# An antibody interface on a HicB family antitoxin

The target is a HicB family antitoxin from a type II toxin-antitoxin system of Bacteroidota, possibly a single domain of the protein. The site spans a helix bearing both hydrophobic and acidic side chains, together with nearby strands and loops.

Target sequence: MKLTMIVSEGANGFFIGKIQEIPAVLTQGRSIEEAQENLQDALELYLEDMREENATDNAVWKKDLTLA

Starting antibody Fv: VH: EVQLQQSGVELVRAGSSVKMSCKASGYTFTRHYINWVKQRPGQGLEWIGYNNPGNGDTTYNEKFKGKTTLTVDKSSNTAYMQLRSLTSEDSAVYFCARSFISVSPGLFDYWGQGTTLTVSS VL: DIQMTQIPSSLSASLGDRVSISCRASQDISEILNWYQQKPDGTIKLLIYFTDNLESGVPSRFSGSGSGTDYSLTISNLEQEDIATYFCQQGLEEPYTFGGGTKLEIK

Co-folded model of the target and the binder:
Amino acid sequence: MKLTMIVSEGANGFFIGKIQEIPAVLTQGRSIEEAQENLQDALELYLEDMREENATDNAVWKKDLTLA
Amino acid sequence: EVQLQQSGVELVRAGSSVKMSCKASGYTFTRHYINWVKQRPGQGLEWIGYNNPGNGDTTYNEKFKGKTTLTVDKSSNTAYMQLRSLTSEDSAVYFCARSFISVSPGLFDYWGQGTTLTVSS
Amino acid sequence: DIQMTQIPSSLSASLGDRVSISCRASQDISEILNWYQQKPDGTIKLLIYFTDNLESGVPSRFSGSGSGTDYSLTISNLEQEDIATYFCQQGLEEPYTFGGGTKLEIK
């Protein structure tokens, strides 16, 4: 499974990075490279937050799935 | 579930100070900003500023510098806003709201229920 | 500071109607425009983020559009629960700023 990083030029002179498949993940950077790095960090934090926010106490089975 | 629970109604005299709280639950407190927003009767919403609970840094809307002090207590997952030298112009409902930390744009995905402040003479 | 102008300030419509609320920014905000709903009890929730993305749990009769400086929120098939005040907000740069709000009433 792939996620798509999109970087575009923003009105404020910064570059705007977003994850196409996960629209809530959006960041800014002063260069394309900075936006890409910030976007990877933001994605990682977002996914970790989702793991915590969606955790359940009544599961009968759980397993971590690692995607290549 | 993410929740922001704010302290109760405040009735205070002009010239004094007040400190209100916003207790977070359901997420890692240090990974999101806590923003504060003012709503006066018959007026819109004004962004006051935020804390970064991870490092304690604070950013203020220039309009509210000198009026407000934003703090956090990581051990209790609680953010605080202190208002000083209160006047009738400070009578409002104050909300706390969560936003994504770091360089993410301002997006307030969860809101507290609001704290009503009434300043009397 | 980026000024946000919201029109109309109030709106009265019938159940089942389709309505639109306009939000204009004083400068290009690169589609970083959010919509919030404030119910009559004063509680606020996120409806739409980054112009056209529905927050989880928001009914599909809500939609957003726009670019540059001009944005809109559309509510189709109005229901009683849609009685609220709606605010737009730019998230591009600090200080984050809100539109003046649109109070929606069902007649």

Residues are numbered sequentially along each chain, without an antibody numbering scheme. Antibody residues are marked heavy or light. All interfaces here are predicted, and the changes in binding are computed from them rather than measured. Each mutant is made from the best design so far, called the parent, and compared with it.

## The helix and its surroundings

The first mutant is heavy F100P/light F50Y. Heavy Phe100 rests on target Leu45 and Tyr46, while light Phe50 covers target Pro23, Ala24 and Leu26. Predicted binding is about the same, so the parent stays. The proline makes no lasting contact, and the tyrosine keeps Ala24 and Leu26. The packing of heavy Phe100 may be dispensable, unless the two edits offset each other.

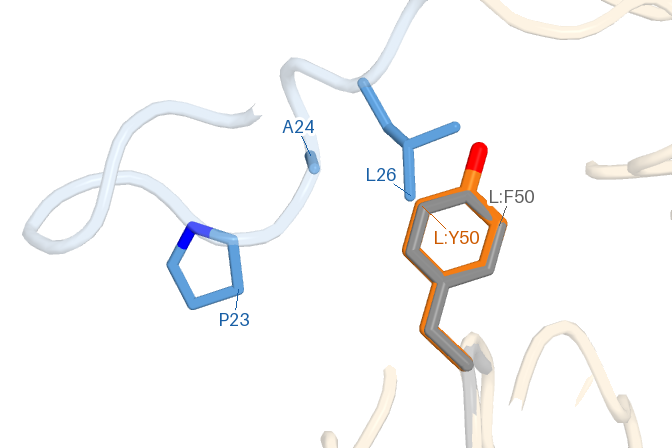
Light F50Y beside target Pro23, Ala24 and Leu26, with the old side chain gray, the new one orange and the target residues blue. In every panel, a dashed line is a polar contact in that particular model; some don't hold up in repeat predictions, and the text doesn't count them.

Heavy H32L replaces a histidine that hydrogen-bonds to target Asp49. The mutant is predicted to bind more weakly and is dropped. Leucine only grazes Asp49, whose salt bridge shifts from heavy Arg31 to heavy Arg98. A nonpolar side chain is probably a poor substitute for a hydrogen-bond partner beside this carboxylate.

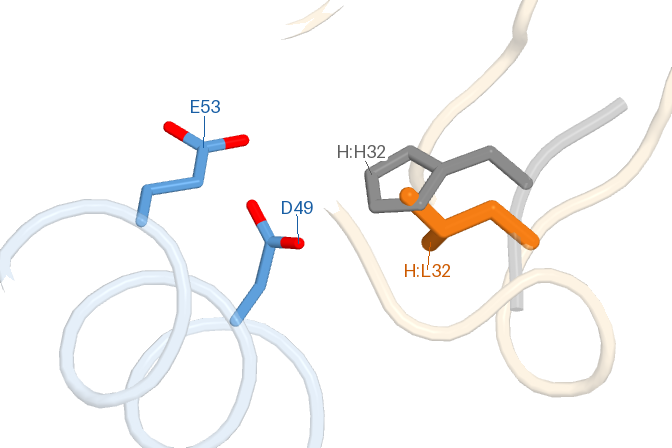
Heavy H32L with target Asp49 and Glu53.

In heavy R31H/S102A, the outgoing arginine lies against target Glu48 and forms a salt bridge with Asp49, while the serine has no stable contact. The pair is predicted to boost binding, and this mutant becomes the parent. Heavy His31 hydrogen-bonds to target Asp49 and packs against it and Leu45. Heavy Ala102 meets target Ala42 and Leu45. Better coverage of the helix's hydrophobic patch may outweigh the lost salt bridge, though neither edit can be credited alone.

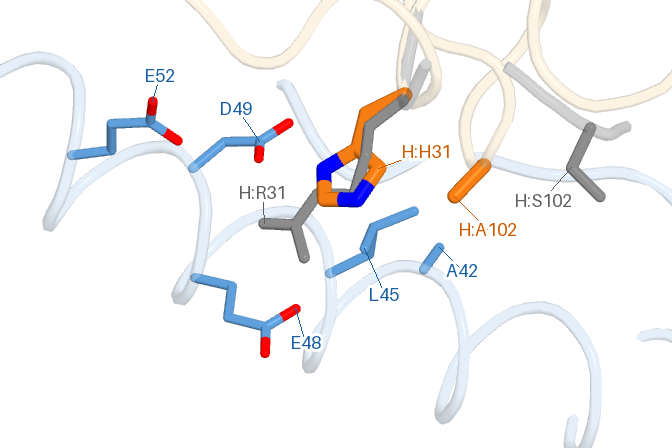
Heavy R31H/S102A with target Ala42, Leu45, Glu48, Asp49 and Glu52.

## The light chain and the target loops

Light E93Y changes a CDR-L3 glutamate that only brushes target Asn12. The result is a predicted gain, and the edit is carried forward. Tyrosine packs against Asn12 and hydrogen-bonds to the backbone of target Ala11, although light Leu92 loses its backbone hydrogen bond to target Gln28. Tyrosine likely suits this loop because it offers both a flat surface and a polar group.

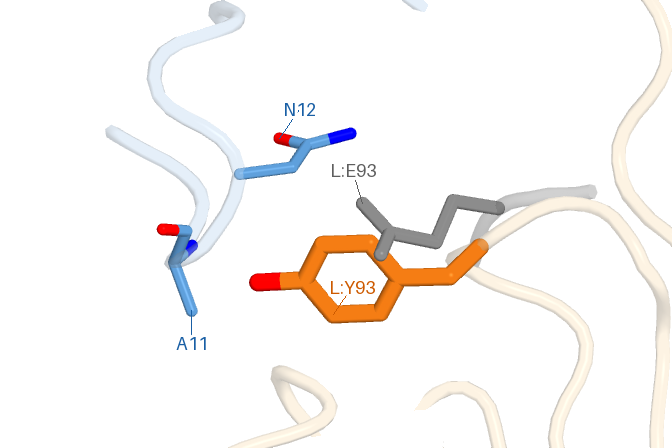
Light E93Y with target Ala11 and Asn12.

Light Y49D alters a framework tyrosine lying against target Pro23 and Ala24. This mutant is predicted to bind far more weakly and is discarded. It cannot be placed reliably on the target, so its contacts are unknown. Aromatic rings pack well on proline, and a short, charged aspartate would plausibly forfeit that packing.

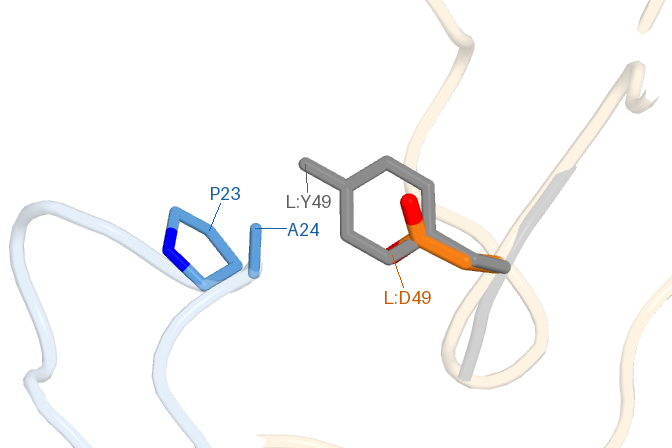
Light Y49D, laid onto the parent's pose, with target Pro23 and Ala24.

Light L92E/Y93W edits neighbors that both touch target Asn12, with the tyrosine also bonding to the Ala11 backbone. A predicted loss follows, and the parent stands. Light Glu92 now hydrogen-bonds to that backbone, light Trp93 packs on Ala11 and Asn12 without bonding, and light Ile32 loses target Leu26. Either the added charge or the larger ring may disturb how the light chain sits.

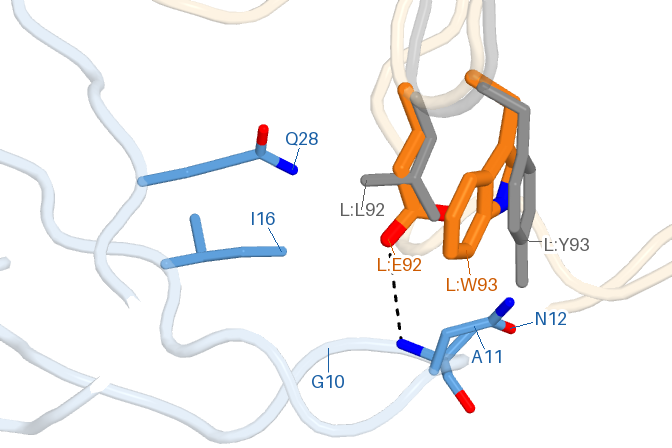
Light L92E/Y93W with target Gly10, Ala11, Asn12, Ile16 and Gln28.

Light F50L/Y93R replaces the phenylalanine over target Pro23, Ala24 and Leu26 and the tyrosine at target Ala11 and Asn12. The edits are predicted to diminish binding sharply, and neither is kept. Light Leu50 reaches only Leu26, light Arg93 bonds to target Gln28 instead of the loop, and light Leu92 loses Asn12. Loosening the hold on both loops at once could explain the size of the effect.

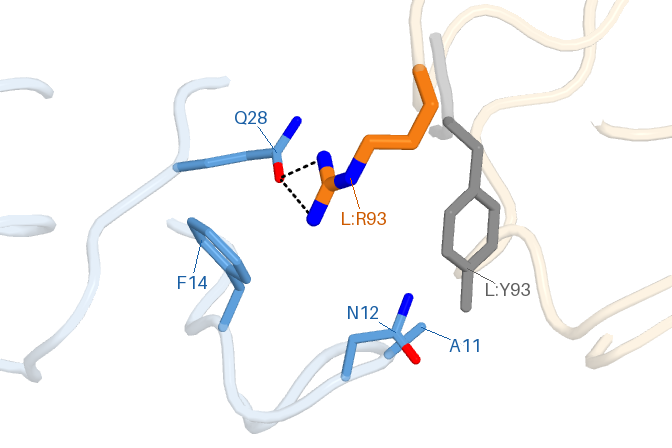
Light Y93R with target Ala11, Asn12, Phe14 and Gln28.

## CDR-H3 and the patch around target Ala24

Heavy R98Y exchanges the arginine that forms a salt bridge with target Glu53. The predicted loss is large, so arginine stays. No dependable pose emerges for the mutant. Tyrosine cannot supply a positive charge, which suggests that charge pairing matters at this acidic end of the helix.

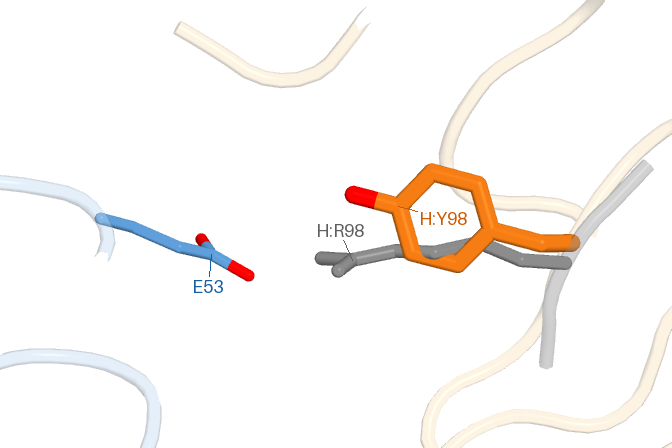
Heavy R98Y with target Glu53.

Further along CDR-H3 comes heavy V103I/P105G. The valine contacts target Thr27, Gln28 and Asn38, and the proline just skims target Leu26. The mutant is predicted to bind more tightly and takes over as parent. Heavy Ile103 packs against target Val25 and Tyr46, while heavy Gly105 has no persistent contact. Heavy Ser104 gains packing on Thr27 and Gln28, and light Phe50 lets go of target Pro23. Glycine may free the loop to seat the larger isoleucine among hydrophobic partners, but the two contributions cannot be separated.

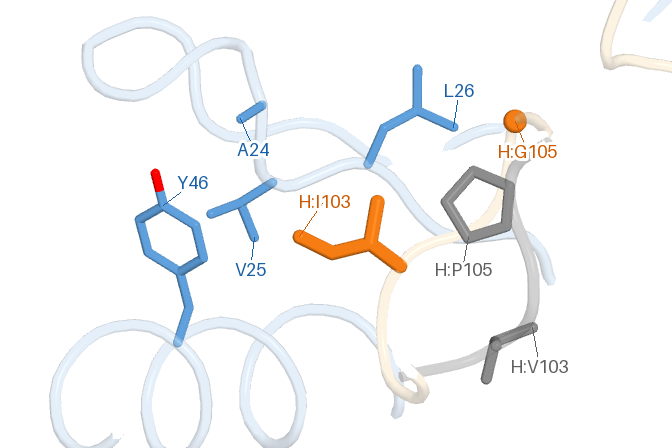
Heavy V103I/P105G, with the old binder laid onto the new pose, beside target Ala24, Val25, Leu26 and Tyr46.

Heavy I103W/light Y49I changes that isoleucine on target Val25 and Tyr46, along with the tyrosine on target Pro23 and Ala24. Binding is predicted to be much weaker, and the parent is retained. The mutant has no trustworthy pose to inspect. Tryptophan may be too bulky, or the missing ring at light 49 may be responsible, as light Y49D also suggests.

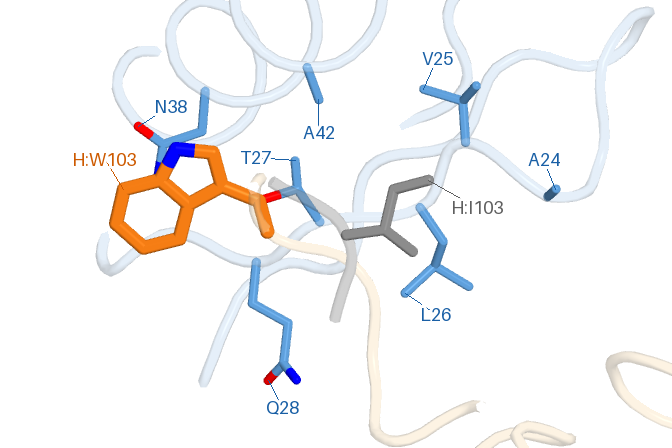
Heavy I103W, laid onto the parent's pose, with target Ala24 through Gln28, Asn38 and Ala42.

Light N53T edits a CDR-L2 asparagine that touches target Pro23. It is predicted to diminish binding and is set aside. Threonine still touches Pro23, and light Phe50 regains it, but CDR-H3 rearranges its contacts. Heavy Phe100 gains target Ala42, and the heavy Ala102 backbone bonds to target Thr27. Meanwhile, heavy Ile103 leaves target Val25 and Tyr46, and heavy Ser104 loses its backbone-to-backbone hydrogen bond with target Leu26. The local contact does not explain the result, though these indirect losses might.

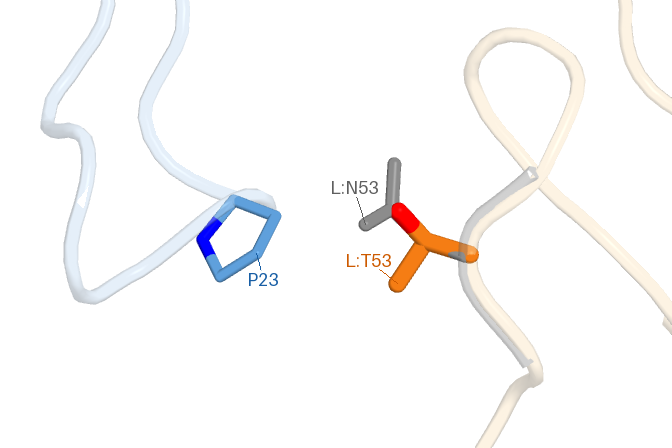
Light N53T with target Pro23.

## The helix face and the loop around target Ala11

In heavy Y27F/light S30D, the original tyrosine packs against target Glu53 and the serine hydrogen-bonds to the target Ala11 backbone. Predicted binding is essentially unchanged, and neither edit is adopted. Both contacts survive. Light Asp30 adds packing on target Gly10, Ala11 and Ile16, while light Tyr93 loses its bond to Ala11, so the changes may cancel.

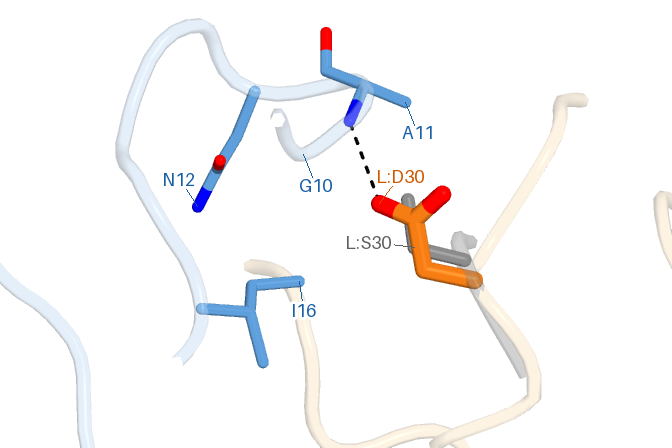
Light S30D with target Gly10, Ala11, Asn12 and Ile16.

Heavy F100H/light Q27N replaces a phenylalanine now resting on target Leu45, Tyr46 and Asp49, and a glutamine with no regular target contact. This brings a predicted gain, and both edits enter the parent. Heavy His100 preserves the packing on Leu45 and Tyr46 and hydrogen-bonds to Asp49. Elsewhere, light Leu92 gains target Ala11 and heavy Ser104 stops packing on target Gln28. Light Asn27 remains unengaged, so the histidine's polar ring is the likelier cause, although it is not tested alone.

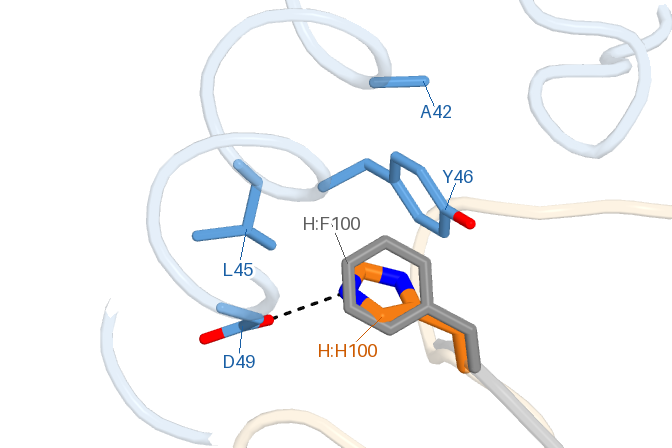
Heavy F100H with target Ala42, Leu45, Tyr46 and Asp49.

Heavy H100F/light Y93E restores two starting residues, replacing the histidine bonded to target Asp49 and the tyrosine at target Ala11 and Asn12. The mutant is predicted to bind more weakly and goes no further. Phenylalanine packs on the helix without a hydrogen bond, and glutamate hardly reaches Asn12. Bonds return between heavy His32 and Asp49 and between light Leu92 and target Gln28, but apparently they do not compensate.

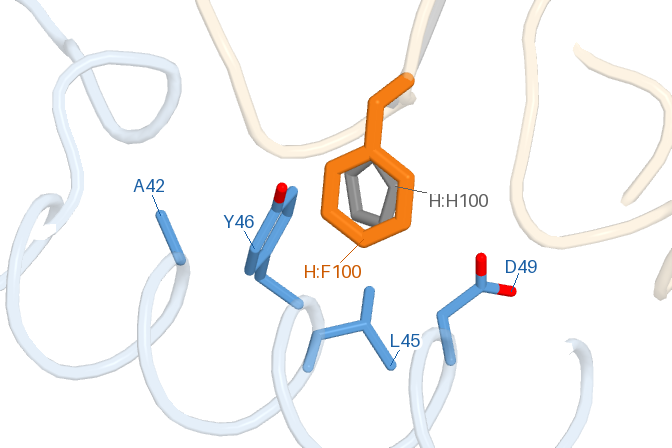
Heavy H100F with target Ala42, Leu45, Tyr46 and Asp49.

Heavy H100L/S104Y changes the same histidine and a serine that packs on target Leu26 and Thr27 while bonding to the backbones of Leu26 and Gln28. A predicted loss leaves the parent in place. Heavy Leu100 keeps target Leu45 and Tyr46 but cannot bond to Asp49. Heavy Tyr104 keeps the Leu26 backbone bond but only packs on Gln28. Heavy His32 picks up Asp49 and heavy Ala102 picks up Leu45, while heavy Ile103 loses target Ala24. The hydrogen bond lost at either edited position could account for the decline.

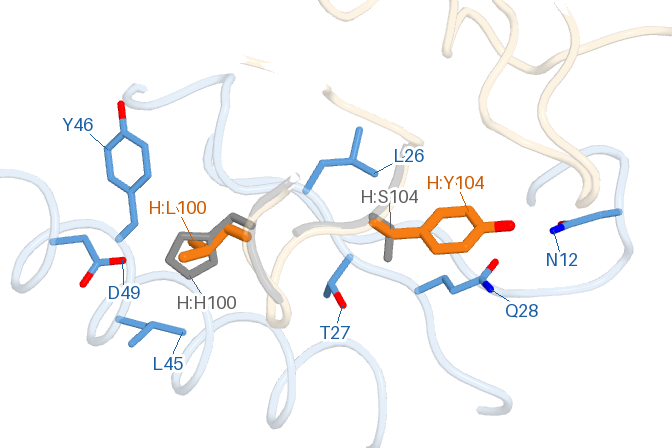
Heavy H100L/S104Y with target Leu26, Thr27, Gln28, Leu45, Tyr46 and Asp49.

Heavy H100F/light S30D edits the histidine at target Asp49 and the serine bonded to the target Ala11 backbone. Together they are predicted to diminish binding, so the parent is unchanged. Light Asp30 keeps that backbone bond and adds packing on target Gly10, Ala11 and Ile16, though light Leu92 loses Ala11. On the helix, heavy Phe100 merely packs, and Asp49 gains a bond from heavy His32 while losing packing from heavy His31. Since light S30D is tolerated alongside heavy Y27F, removal of the histidine is the more probable cause.

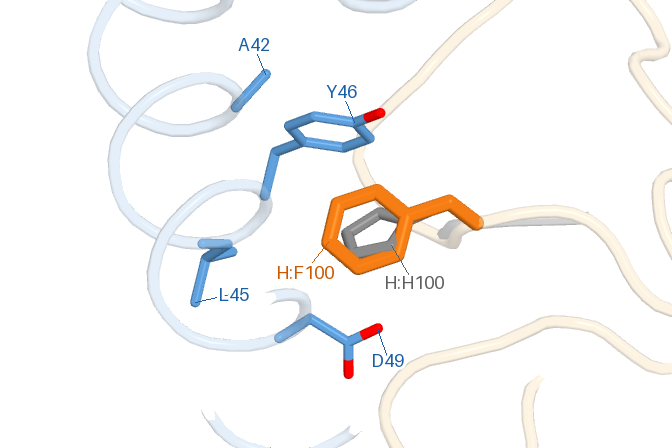
Heavy H100F beside target Ala42, Leu45, Tyr46 and Asp49.

Light L92F enlarges a leucine that contacts target Ala11 and Asn12. Predicted binding holds about level, and leucine is kept. Phenylalanine touches target Ala11, Phe14, Ile16 and Gln28, and its backbone bonds to Gln28. Heavy Ser104 also regains packing on Gln28, but light Tyr93 loses its bond to Ala11. A broader contact surface need not improve predicted binding, perhaps because it displaces existing interactions.

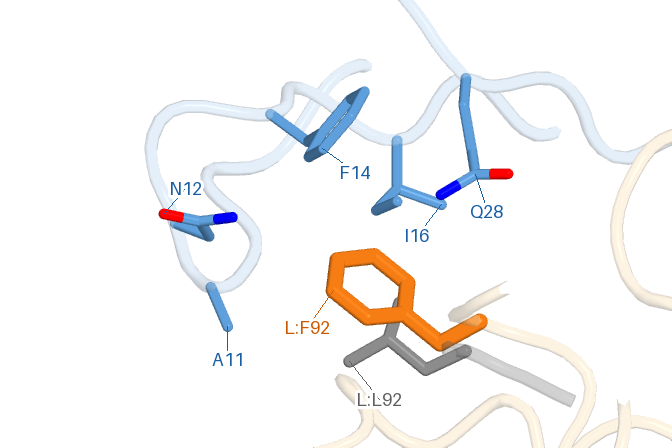
Light L92F with target Ala11, Asn12, Phe14, Ile16 and Gln28.

## The whole interface

The best design carries heavy R31H/F100H/S102A/V103I/P105G and light Q27N/E93Y. It is predicted to bind far more tightly than the starting antibody, and its interface is modelled with confidence.

Final sequence: VH: EVQLQQSGVELVRAGSSVKMSCKASGYTFTHHYINWVKQRPGQGLEWIGYNNPGNGDTTYNEKFKGKTTLTVDKSSNTAYMQLRSLTSEDSAVYFCARSHIAISGGLFDYWGQGTTLTVSS VL: DIQMTQIPSSLSASLGDRVSISCRASNDISEILNWYQQKPDGTIKLLIYFTDNLESGVPSRFSGSGSGTDYSLTISNLEQEDIATYFCQQGLYEPYTFGGGTKLEIK

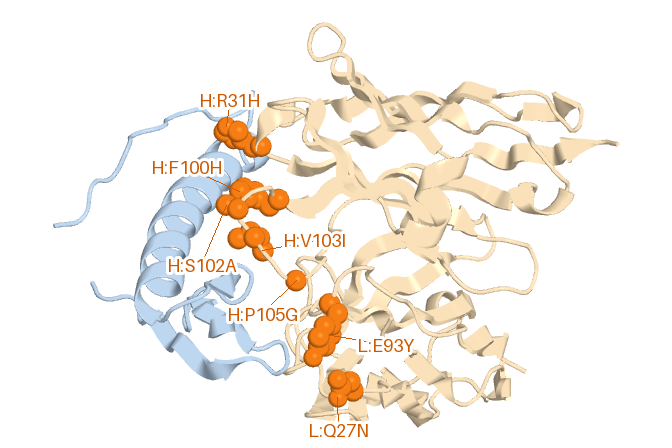
The final complex, with the target pale blue, the binder pale orange and the side chains that differ from the start as orange spheres.

Along the helix, the predictions favor side chains that match both its hydrophobic and its acidic character. Histidines at heavy 31 and 100 pack on target Leu45 while hydrogen-bonding to Asp49. Heavy Arg98 supplies a positive charge for target Glu53, and heavy Thr28 bonds to target Glu52. In CDR-H3, the favored combination is a small alanine at heavy 102, an aliphatic isoleucine at 103, a serine at 104 that bonds to the target strand, and a flexible glycine at 105. Much of this evidence comes from paired edits.

On the light chain, the predictions favor aromatic rings at 49 and 50 over target Pro23, Ala24 and Leu26, a hydrophobic residue at light 92, and tyrosine at light 93 against target Ala11 and Asn12. They argue against removing the charge at heavy 98 or the ring at light 49, putting nonpolar residues in place of the histidines at heavy 32 and 100, and using threonine at light 53. More tentatively, they also disfavor bulky aromatics at heavy 103 and 104 and charged side chains at light 92 and 93.